Shaping a nanobody against a poxvirus IL-18 binding protein

The target is the IL-18 binding protein of Cervidpoxvirus, one of a family of proteins that poxviruses use to intercept the immune signal interleukin-18. The site of interest is made mostly of strands and loops, and it mixes aromatic and aliphatic side chains with polar ones. The binder is a nanobody, a single antibody domain with three variable loops, CDR1 to CDR3. All structures and effects on binding described here come from a prediction model, and none from a laboratory test.

Target sequence: MIKGILIFSIIYFTAVYGKNDCVKKRDLVIHVPTKQTEETILECRGTTYFKQYGYVYWIIGDNMLVNQADKNHYSENLQIPTKKTDCYNLPEAYLTLKNITEEMKHTKISCVLVDLKTPLKETIILQNIWDCFNTSSYSLP

Starting nanobody: QVQLQESGGGLVQPGGSLRLSCAASGTDSRLQVSGWYRQAPGKERELVASIIGADRLLYAESVEGRFTISRDNVKNTLYLQMNSLKPEDTAMYYCRDFITLSWGQGTQVTVSS

The predicted pose of the binder on its target:
């Protein structure tokens, strides 16, 4: 009788604890193409250990959602359903930039990961990134 | 610079309903990306429902089919309709604006068995 209870408890314990070997990882990365093109696509990739919860979205400037932005310049596509691995949910969002102006290159662009914890936020400015890839011939004094 | 005020919490019997409201004021937020969290005693705060723009809704599995999130753009107010309430839904409920990352003060929901 006690052996049967002990065996059942061991099986139950193994089933509950053996499924949670994943590291609790949350991450957020923006990928910017090295060259400006006619239609430039930014990728935002989130990682969250909350398998069933999480999404990413873009902000233009301080507080503007893409659907509030000029559709001639900005559009957003989300990967739905989100990609999942054994350990993680990997939400992705794509920001398409068209007819890029000088003002747009100096405007903050942010991506936010929302899951069951404090959101993560990453911010870029295109001009800063493209200056690193541009081998312009300008000389400094 | 957004202020969020929740209301509509209270004591309710199991199987009952409540509607929570979150009114936003200030210069920047219209709750276009926002959601509801809850925190039960001794637990971490967890997302219950969220809304992105006009029509993208996300629900925690434990509330799907029972809770409905919505937004009134004219009143700048986020709602959570909670039906078929269970004792497990007892928690402090918080509104959050995901653009400014601001929190509300919370409203208590108690489902007594």
């Amino acid at each position: 009788m006690i052996k049967g209870i002990l065996i059942f408890s061991i099986i139950y314990f193994t089933a509950v604890y053996g499924k949670n070997d994943c590291v609790k990882k949350r991450d957020l990365v923006i990928h910017v193409p090295t060259k400006q093109t006619e239609e430039t696509i930014l990728e935002c990739r989130g990682t969250t250990y909350f398998k069933q919860y999480g999404y990413v979205y873009w902000i233009i400037g301080d507080n503007m959602l893409v659907n509030q932005a000029d559709k001639n310049h900005y559009s957003e596509n989300l990967q739905i359903p989100t990609k999942k691995t054994d350990c993680y949910n990997l939400p992705e969002a794509y920001l398409t930039l068209k007819n890029i102006t000088e003002e747009m290159k100096h405007t903050k662009i942010s991506c936010v990961l929302v899951d069951l914890k404090t959101p993560l936020k990453e911010t870029i400015i295109l001009q800063n990134i493209w200056d690193c890839f541009n081998t312009s011939s300008y000389s400094l004094p | 610079q957004v202020q969020l005020q929740e209301s509509g919490g209270g004591l309710v019997q199991p199987g009952g309903s409540l509607r929570l409201s979150c009114a936003a004021s200030g210069t920047d937020s219209r709750l276009q990306v926002s959601g509801w969290y809850r925190q039960a005693p001794g637990k971490e705060r967890e997302l219950v429902a969220s809304i992105i723009g006009a029509d993208r809704l996300l629900y925690a599995e434990s509330v799907e089919g029972r809770f409905t999130i919505s937004r009134d753009n004219v009143k700048n107010t986020l709602y959570l309709q909670m039906n078929s309430l269970k004792p497990e839904d007892t928690a402090m409920y918080y509104c959050r604006d995901f653009i400014t990352l601001s929190w509300g003060q919370g409203t208590q929901v108690t489902v007594s068995s």

Residues are numbered sequentially along each chain, so the nanobody does not follow a standard antibody scheme. On the target, Y55, Y57, I59, V114 and K121 lie in strands, Q68 lies in a helix, and Y53, N63, L65 and the stretch from D115 to P119 lie in loops. In the starting complex, the binder's CDR2 rests mainly on target Y55, its CDR1 meets Y57 and L65, and its CDR3 reaches Y57, N63, V114 and P119. Framework residues add contacts with target Y53, L116 and K117.

Each variant carries one or more substitutions in the binder and is compared with the reference, the best design up to that point. The starting nanobody is the initial reference.

Were the binder to take on D28→N + Q32→D + I99→V, the predicted result would be no real change in binding. In CDR1, residue 28 only grazes target N63 in either form, while D32 makes a hydrogen bond to target Q68, which the glutamine merely brushed. In CDR3, the smaller V99 keeps the contact with target N63 and adds I59. The new contacts bring no net benefit, although a combined variant can hide effects that cancel. The reference is unchanged.

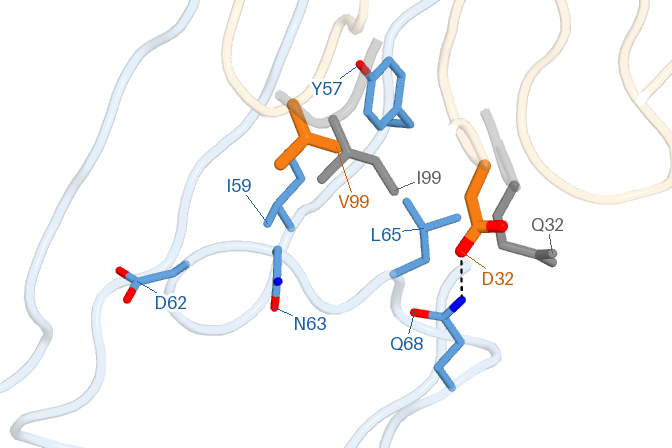
I99→V and Q32→D near target I59, N63, L65 and Q68, with old side chains in gray, new ones in orange and target residues in blue. Only one of the repeated predictions is pictured each time, with dashes for its possible hydrogen bonds; some don't hold up in repeat predictions, and the text doesn't count them.

A54→G probably makes no difference to binding, according to the model. This CDR2 position has no lasting contact with the target as either alanine or glycine, so the missing methyl group has little to cost. Binder Q32 picks up a hydrogen bond to target Q68, with no evident benefit, and the variant is set aside.

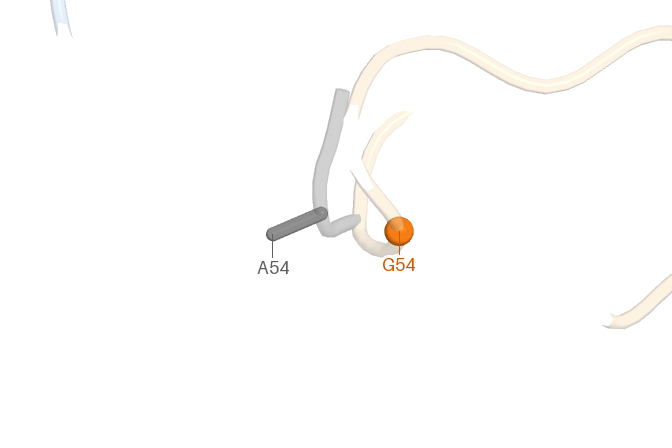
A54→G, with the old binder laid onto the new pose and no target residue near enough to be drawn.

After G53→P, the binder is predicted to bind more tightly. The glycine in CDR2 had no stable contact, whereas the proline ring lies against target Y57. Elsewhere, binder Q32 bonds to target Q68 and binder R56 meets target I80. Proline offers a compact nonpolar surface that suits an aromatic ring, and it also restricts the backbone, so it may both fill a gap and steady the loop. P53 joins the reference.

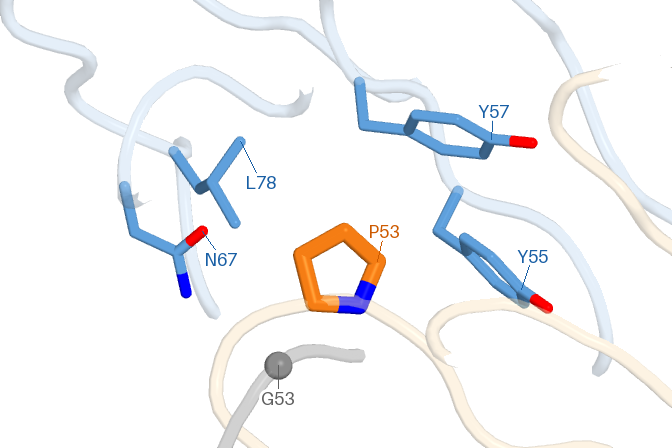
G53→P beside target Y55, Y57, N67 and L78.

Were the binder to take on F98→A, a loss of binding would be expected. F98, in CDR3, makes a backbone hydrogen bond to target Y57 and sets its ring against V114 and P119. Alanine keeps the bond but reaches neither nonpolar partner, which suggests that the side chain contributes something the backbone cannot supply. Phenylalanine stays.

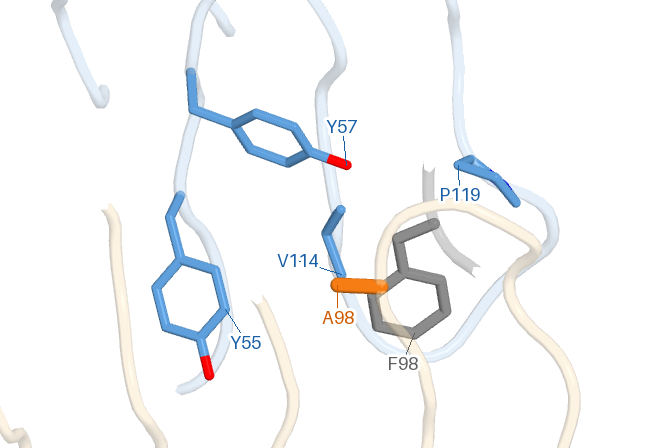
F98→A among target Y55, Y57, V114 and P119.

F98→L probably improves binding, by the model's estimate. Leucine preserves the backbone bond to target Y57 and the contacts with V114 and P119. Since the partners are the same, they do not explain the gain; perhaps a branched aliphatic group fits this space more comfortably than a flat ring. The reference now has L98.

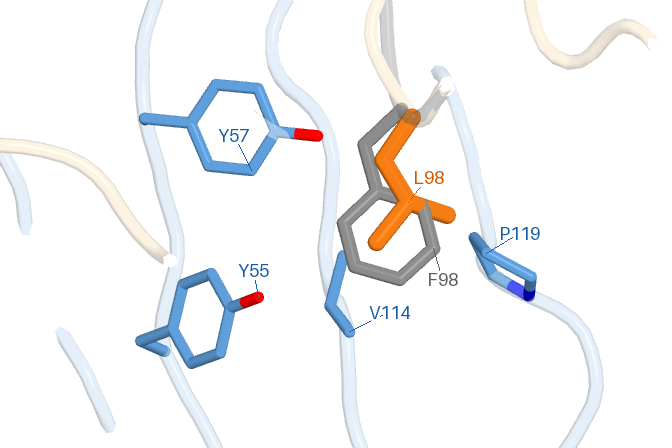
F98→L among target Y55, Y57, V114 and P119.

After R30→L + I51→Q + L98→M, the binder is expected to bind more loosely. Positions 30 in CDR1 and 51 in CDR2 make no lasting target contact before or after, and methionine keeps all of leucine's partners. The cost could lie in methionine's flexibility, or in placing a polar group at 51, a position that usually faces the nanobody's core, but the three changes cannot be separated. None is kept.

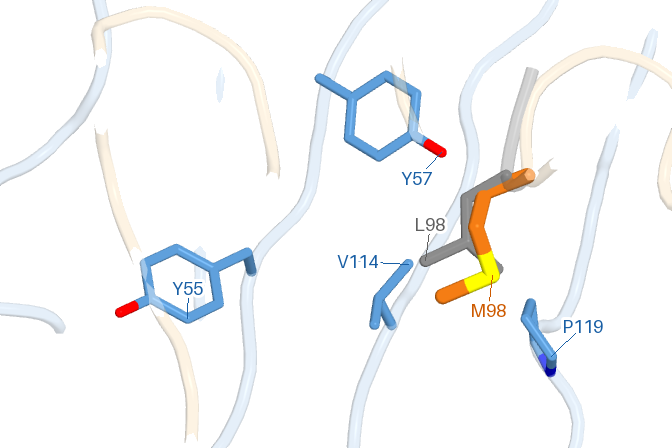
L98→M beside target Y55, Y57, V114 and P119.

Were the binder to take on R56→L, predicted binding would be about the same. The arginine in CDR2 rests on target I80, and leucine touches both I80 and Y55. The positive charge therefore seems dispensable, with a hydrocarbon side chain serving about as well. With no clear gain, the reference retains R56.

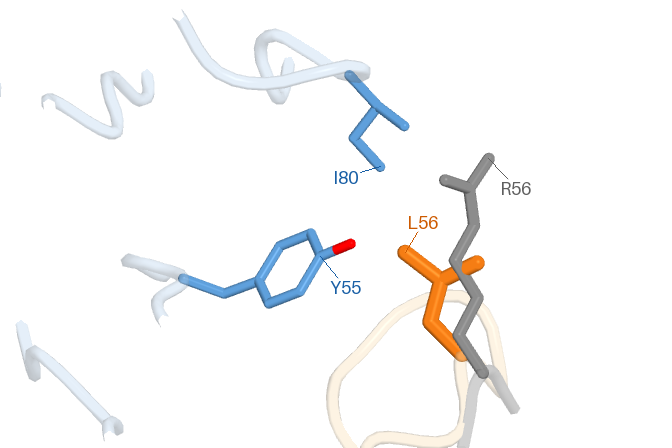
R56→L next to target Y55 and I80.

P53→W probably impairs binding severely, as far as the model can tell. Proline sat against target Y57, but with tryptophan the complex has no reliable predicted arrangement, so no new contacts can be described. The large indole may not fit where the small ring did, and the backbone also loses proline's restraint. P53 remains.

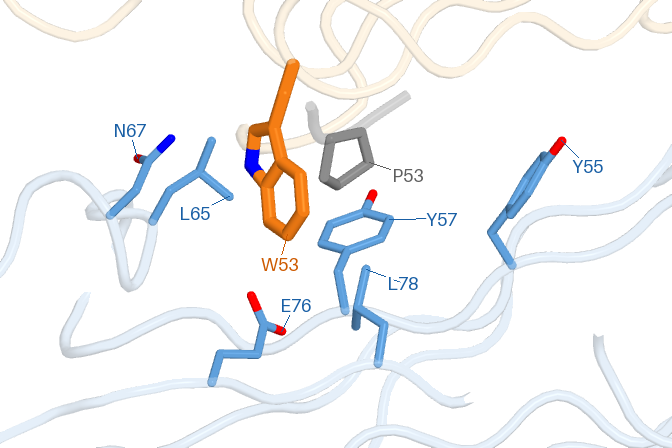
P53→W in an uncertain pose, with target Y55, Y57, L65, N67, E76 and L78.

After V33→A, the binder likely binds more tightly in the prediction. Valine at this CDR1 position touched target Y57 and L65, and alanine touches only Y57. However, binder P53 now reaches target L65, and binder I99 gains a backbone hydrogen bond to target K121. A smaller side chain may let the neighboring loops settle closer, so that giving up one contact makes room for others. A33 is carried forward.

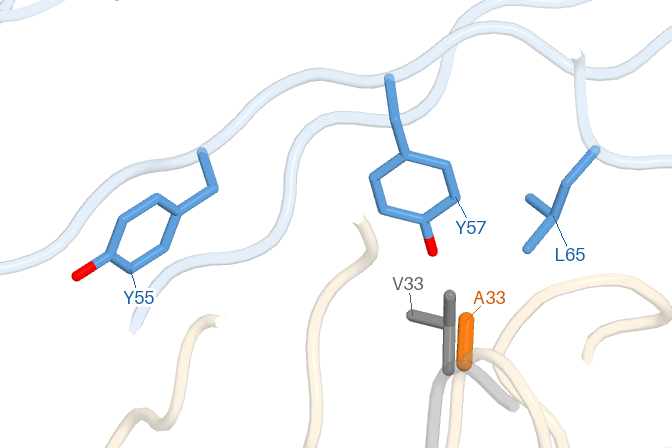
V33→A near target Y55, Y57 and L65.

Were the binder to take on A33→F, the modelled result would be a large loss of binding. Phenylalanine touches target L65 as well as Y57, and binder Y59 gains a backbone hydrogen bond to target Y53. But binder I52 loses target Y57 and V114, and binder P53 loses L65. The ring appears to make its own contacts at the expense of CDR2, in keeping with limited room at position 33. The reference keeps alanine.

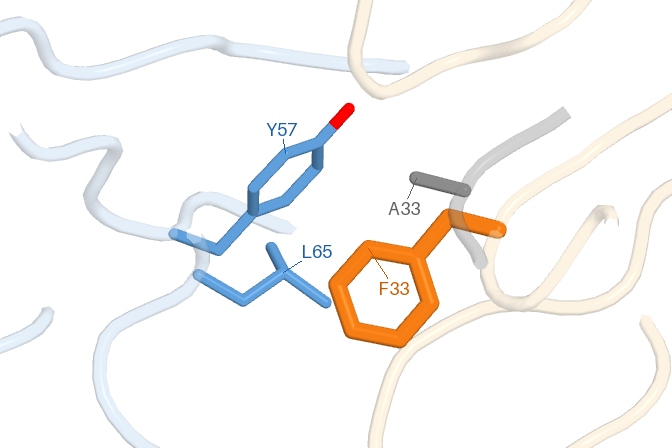
A33→F against target Y57 and L65.

A33→V + I52→V + L98→I probably impairs binding greatly, the model indicates. V33 regains target L65, while binder P53 loses it. The shorter V52 holds target Y55 but no longer reaches Y57 or V114. I98 touches target V114 and P119 but lacks the backbone bond to Y57, and binder I99 and L101 both let go of target K121. Valine at 33 has already compared poorly with alanine, but how the loss divides among the three is unknown. Even conservative nonpolar exchanges can add up to a poor fit, and these are discarded.

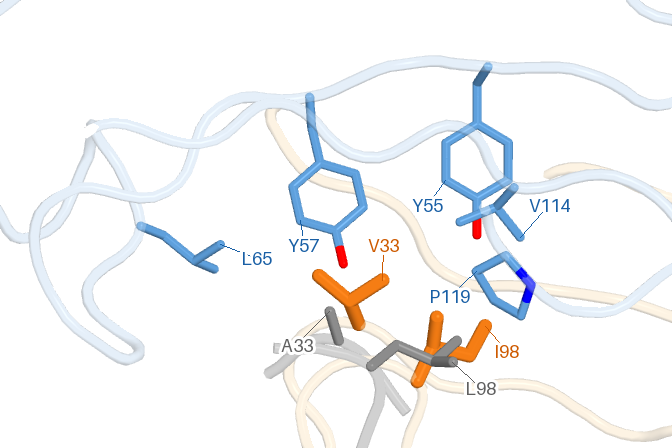
L98→I and A33→V with target Y55, Y57, L65, V114 and P119.

After R56→E, the binder is predicted to hold the target more loosely. In the current reference the arginine lies against target Y55. Glutamate makes no lasting contact, and binder I52 also loses target Y57. Because neutral leucine was tolerated, the loss of positive charge is an unlikely cause by itself. More plausibly, a shorter side chain ending in a carboxylate is a poor partner for this aromatic patch. R56 stays.

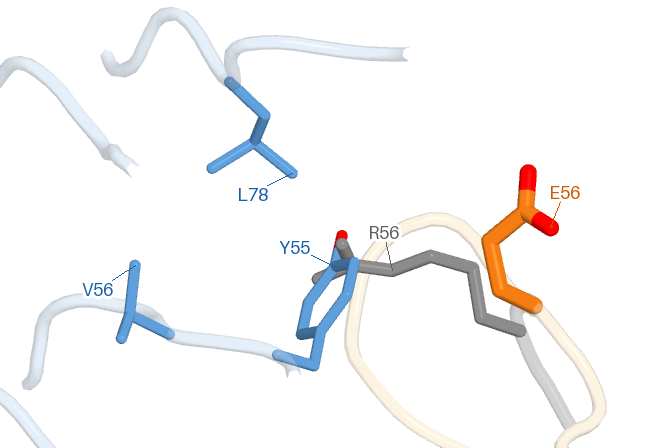
R56→E near target Y55, V56 and L78.

Were the binder to take on Q32→D alone, the predicted result would be an improvement in binding. In this reference, the glutamine only skims target L65 and Q68. Aspartate rests against L65 and hydrogen bonds to Q68, and its short side chain may hold an acceptor in good position for the target's amide. The same substitution gave no net gain earlier, so either its companions masked it or it depends on the changes adopted since. D32 enters the reference.

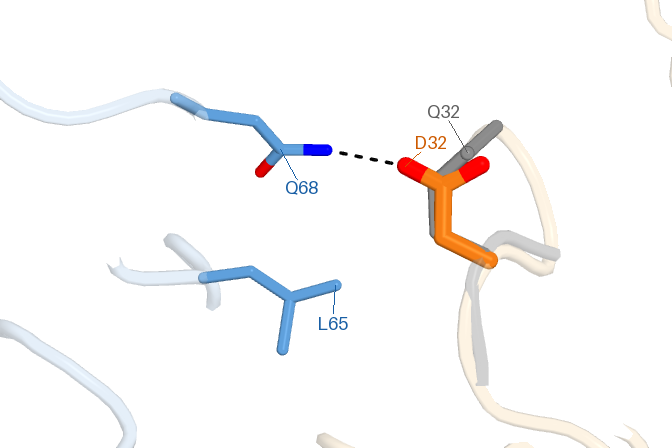
Q32→D beside target L65 and Q68.

A54→I probably impairs binding, judging by the prediction. Alanine now just grazes target L78, and isoleucine makes firmer contact with it. Meanwhile, binder R96 loses a hydrogen bond to target T118 and its contact with P119. Added bulk at this edge may tilt the binder away from the other side of the site, which would also explain why glycine was harmless. Alanine is retained.

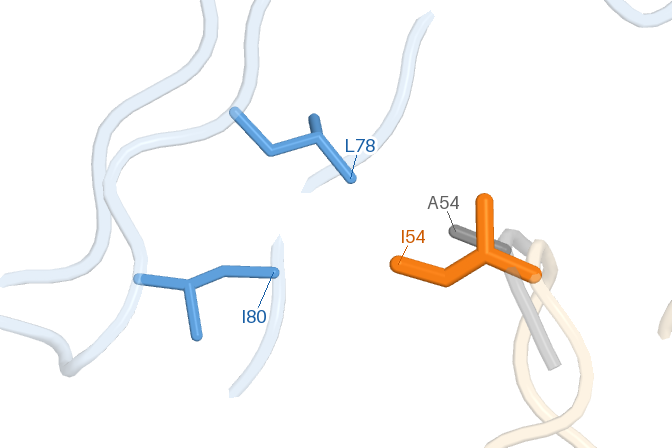
A54→I near target L78 and I80.

After I52→L + R56→Y + L58→M, the binder is expected to bind more tightly. All three lie in CDR2. L52 keeps target Y55 and V114 but gives up Y57. Y56 lies against target Y55, as arginine did, without arginine's hydrogen bond to the backbone of target V56. M58 keeps target Y53 and trades Y55 for G54, V114 and D115. Elsewhere, binder R30 bonds to target Q68 and the backbone of binder P53 bonds to target Y55, while binder A33 loses target Y57 and binder R96 loses P119. Methionine's reach and the pairing of tyrosines are both plausible contributors, but the gain belongs to the set, and all three are carried forward.

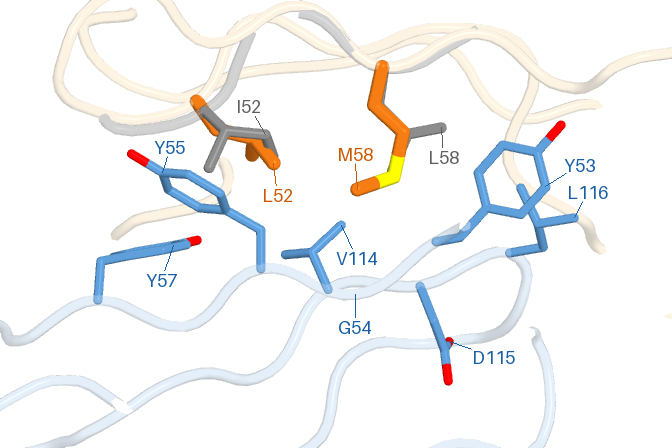
L58→M and I52→L with target Y53, G54, Y55, Y57, V114, D115 and L116.

Were the binder to take on L98→A, the computed result would be a large loss of binding. The only steady contact of L98 in this reference is its backbone bond to target Y57, and alanine keeps it. Yet the whole binder shifts. Binder D28 and R30 lose their hydrogen bonds to target N63 and Q68, and binder L47 loses its backbone bond to target L116. New contacts, from binder L47 to target Y53 and from binder Y56 to target I80, evidently do not compensate. Alanine has now fared badly here twice, suggesting that bulk at 98 helps to seat the binder. L98 remains.

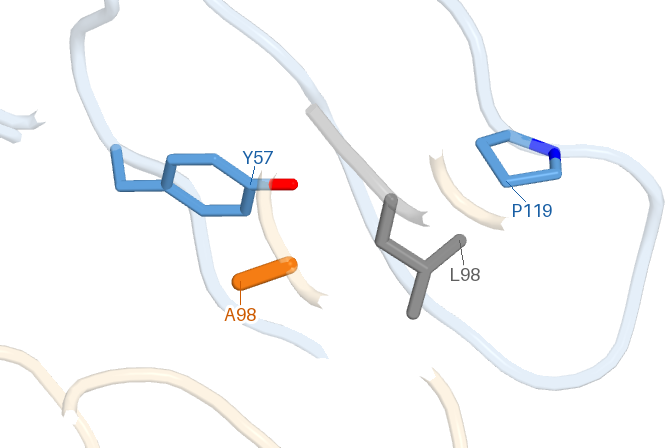
L98→A near target Y57 and P119.

D28→N probably makes no difference to binding in the model. The aspartate touches target N63 and hydrogen bonds to it, while asparagine keeps the contact without the bond. That bond therefore seems to be worth little, perhaps because water can satisfy the same groups. The reference keeps D28.

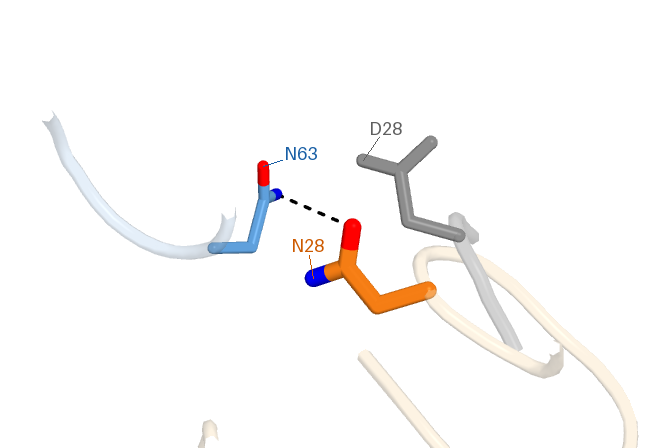
D28→N beside target N63.

The best design is thus the reference carrying Q32→D + V33→A + I52→L + G53→P + R56→Y + L58→M + F98→L. It is predicted to bind far better than the starting nanobody, and its interface is modelled with confidence.

Final nanobody: QVQLQESGGGLVQPGGSLRLSCAASGTDSRLDASGWYRQAPGKERELVASILPADYLMYAESVEGRFTISRDNVKNTLYLQMNSLKPEDTAMYYCRDLITLSWGQGTQVTVSS

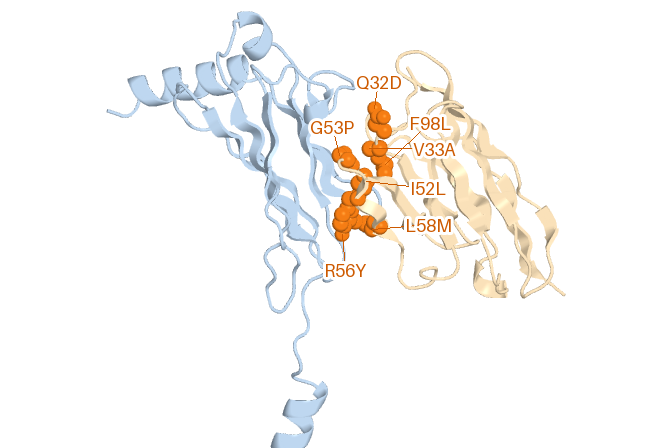
The whole final complex, with the target in pale blue, the binder in pale orange and the side chains that differ from the start as orange spheres.

The predictions favor a binder that covers target Y53, Y55, Y57, L65 and V114 with nonpolar side chains of well-matched size. On the binder, that means proline at 53, a small residue at 33 and leucine at 98, with L52, Y56 and M58 favored as a group. Binder I99 and L101 extend the contact toward target I59, P119 and K121, and backbone hydrogen bonds to target Y53, Y55, Y57, L116 and K121 accompany the packing. At the polar edge, the predictions favor aspartate at binder position 32, facing target Q68, and accept either aspartate or asparagine at 28. They disfavor tryptophan at binder position 53, bulk at 33 or 54, glutamate at 56 and alanine at 98. Above all, they favor side chains that leave the neighboring loops well seated over those that gain a contact by displacing them.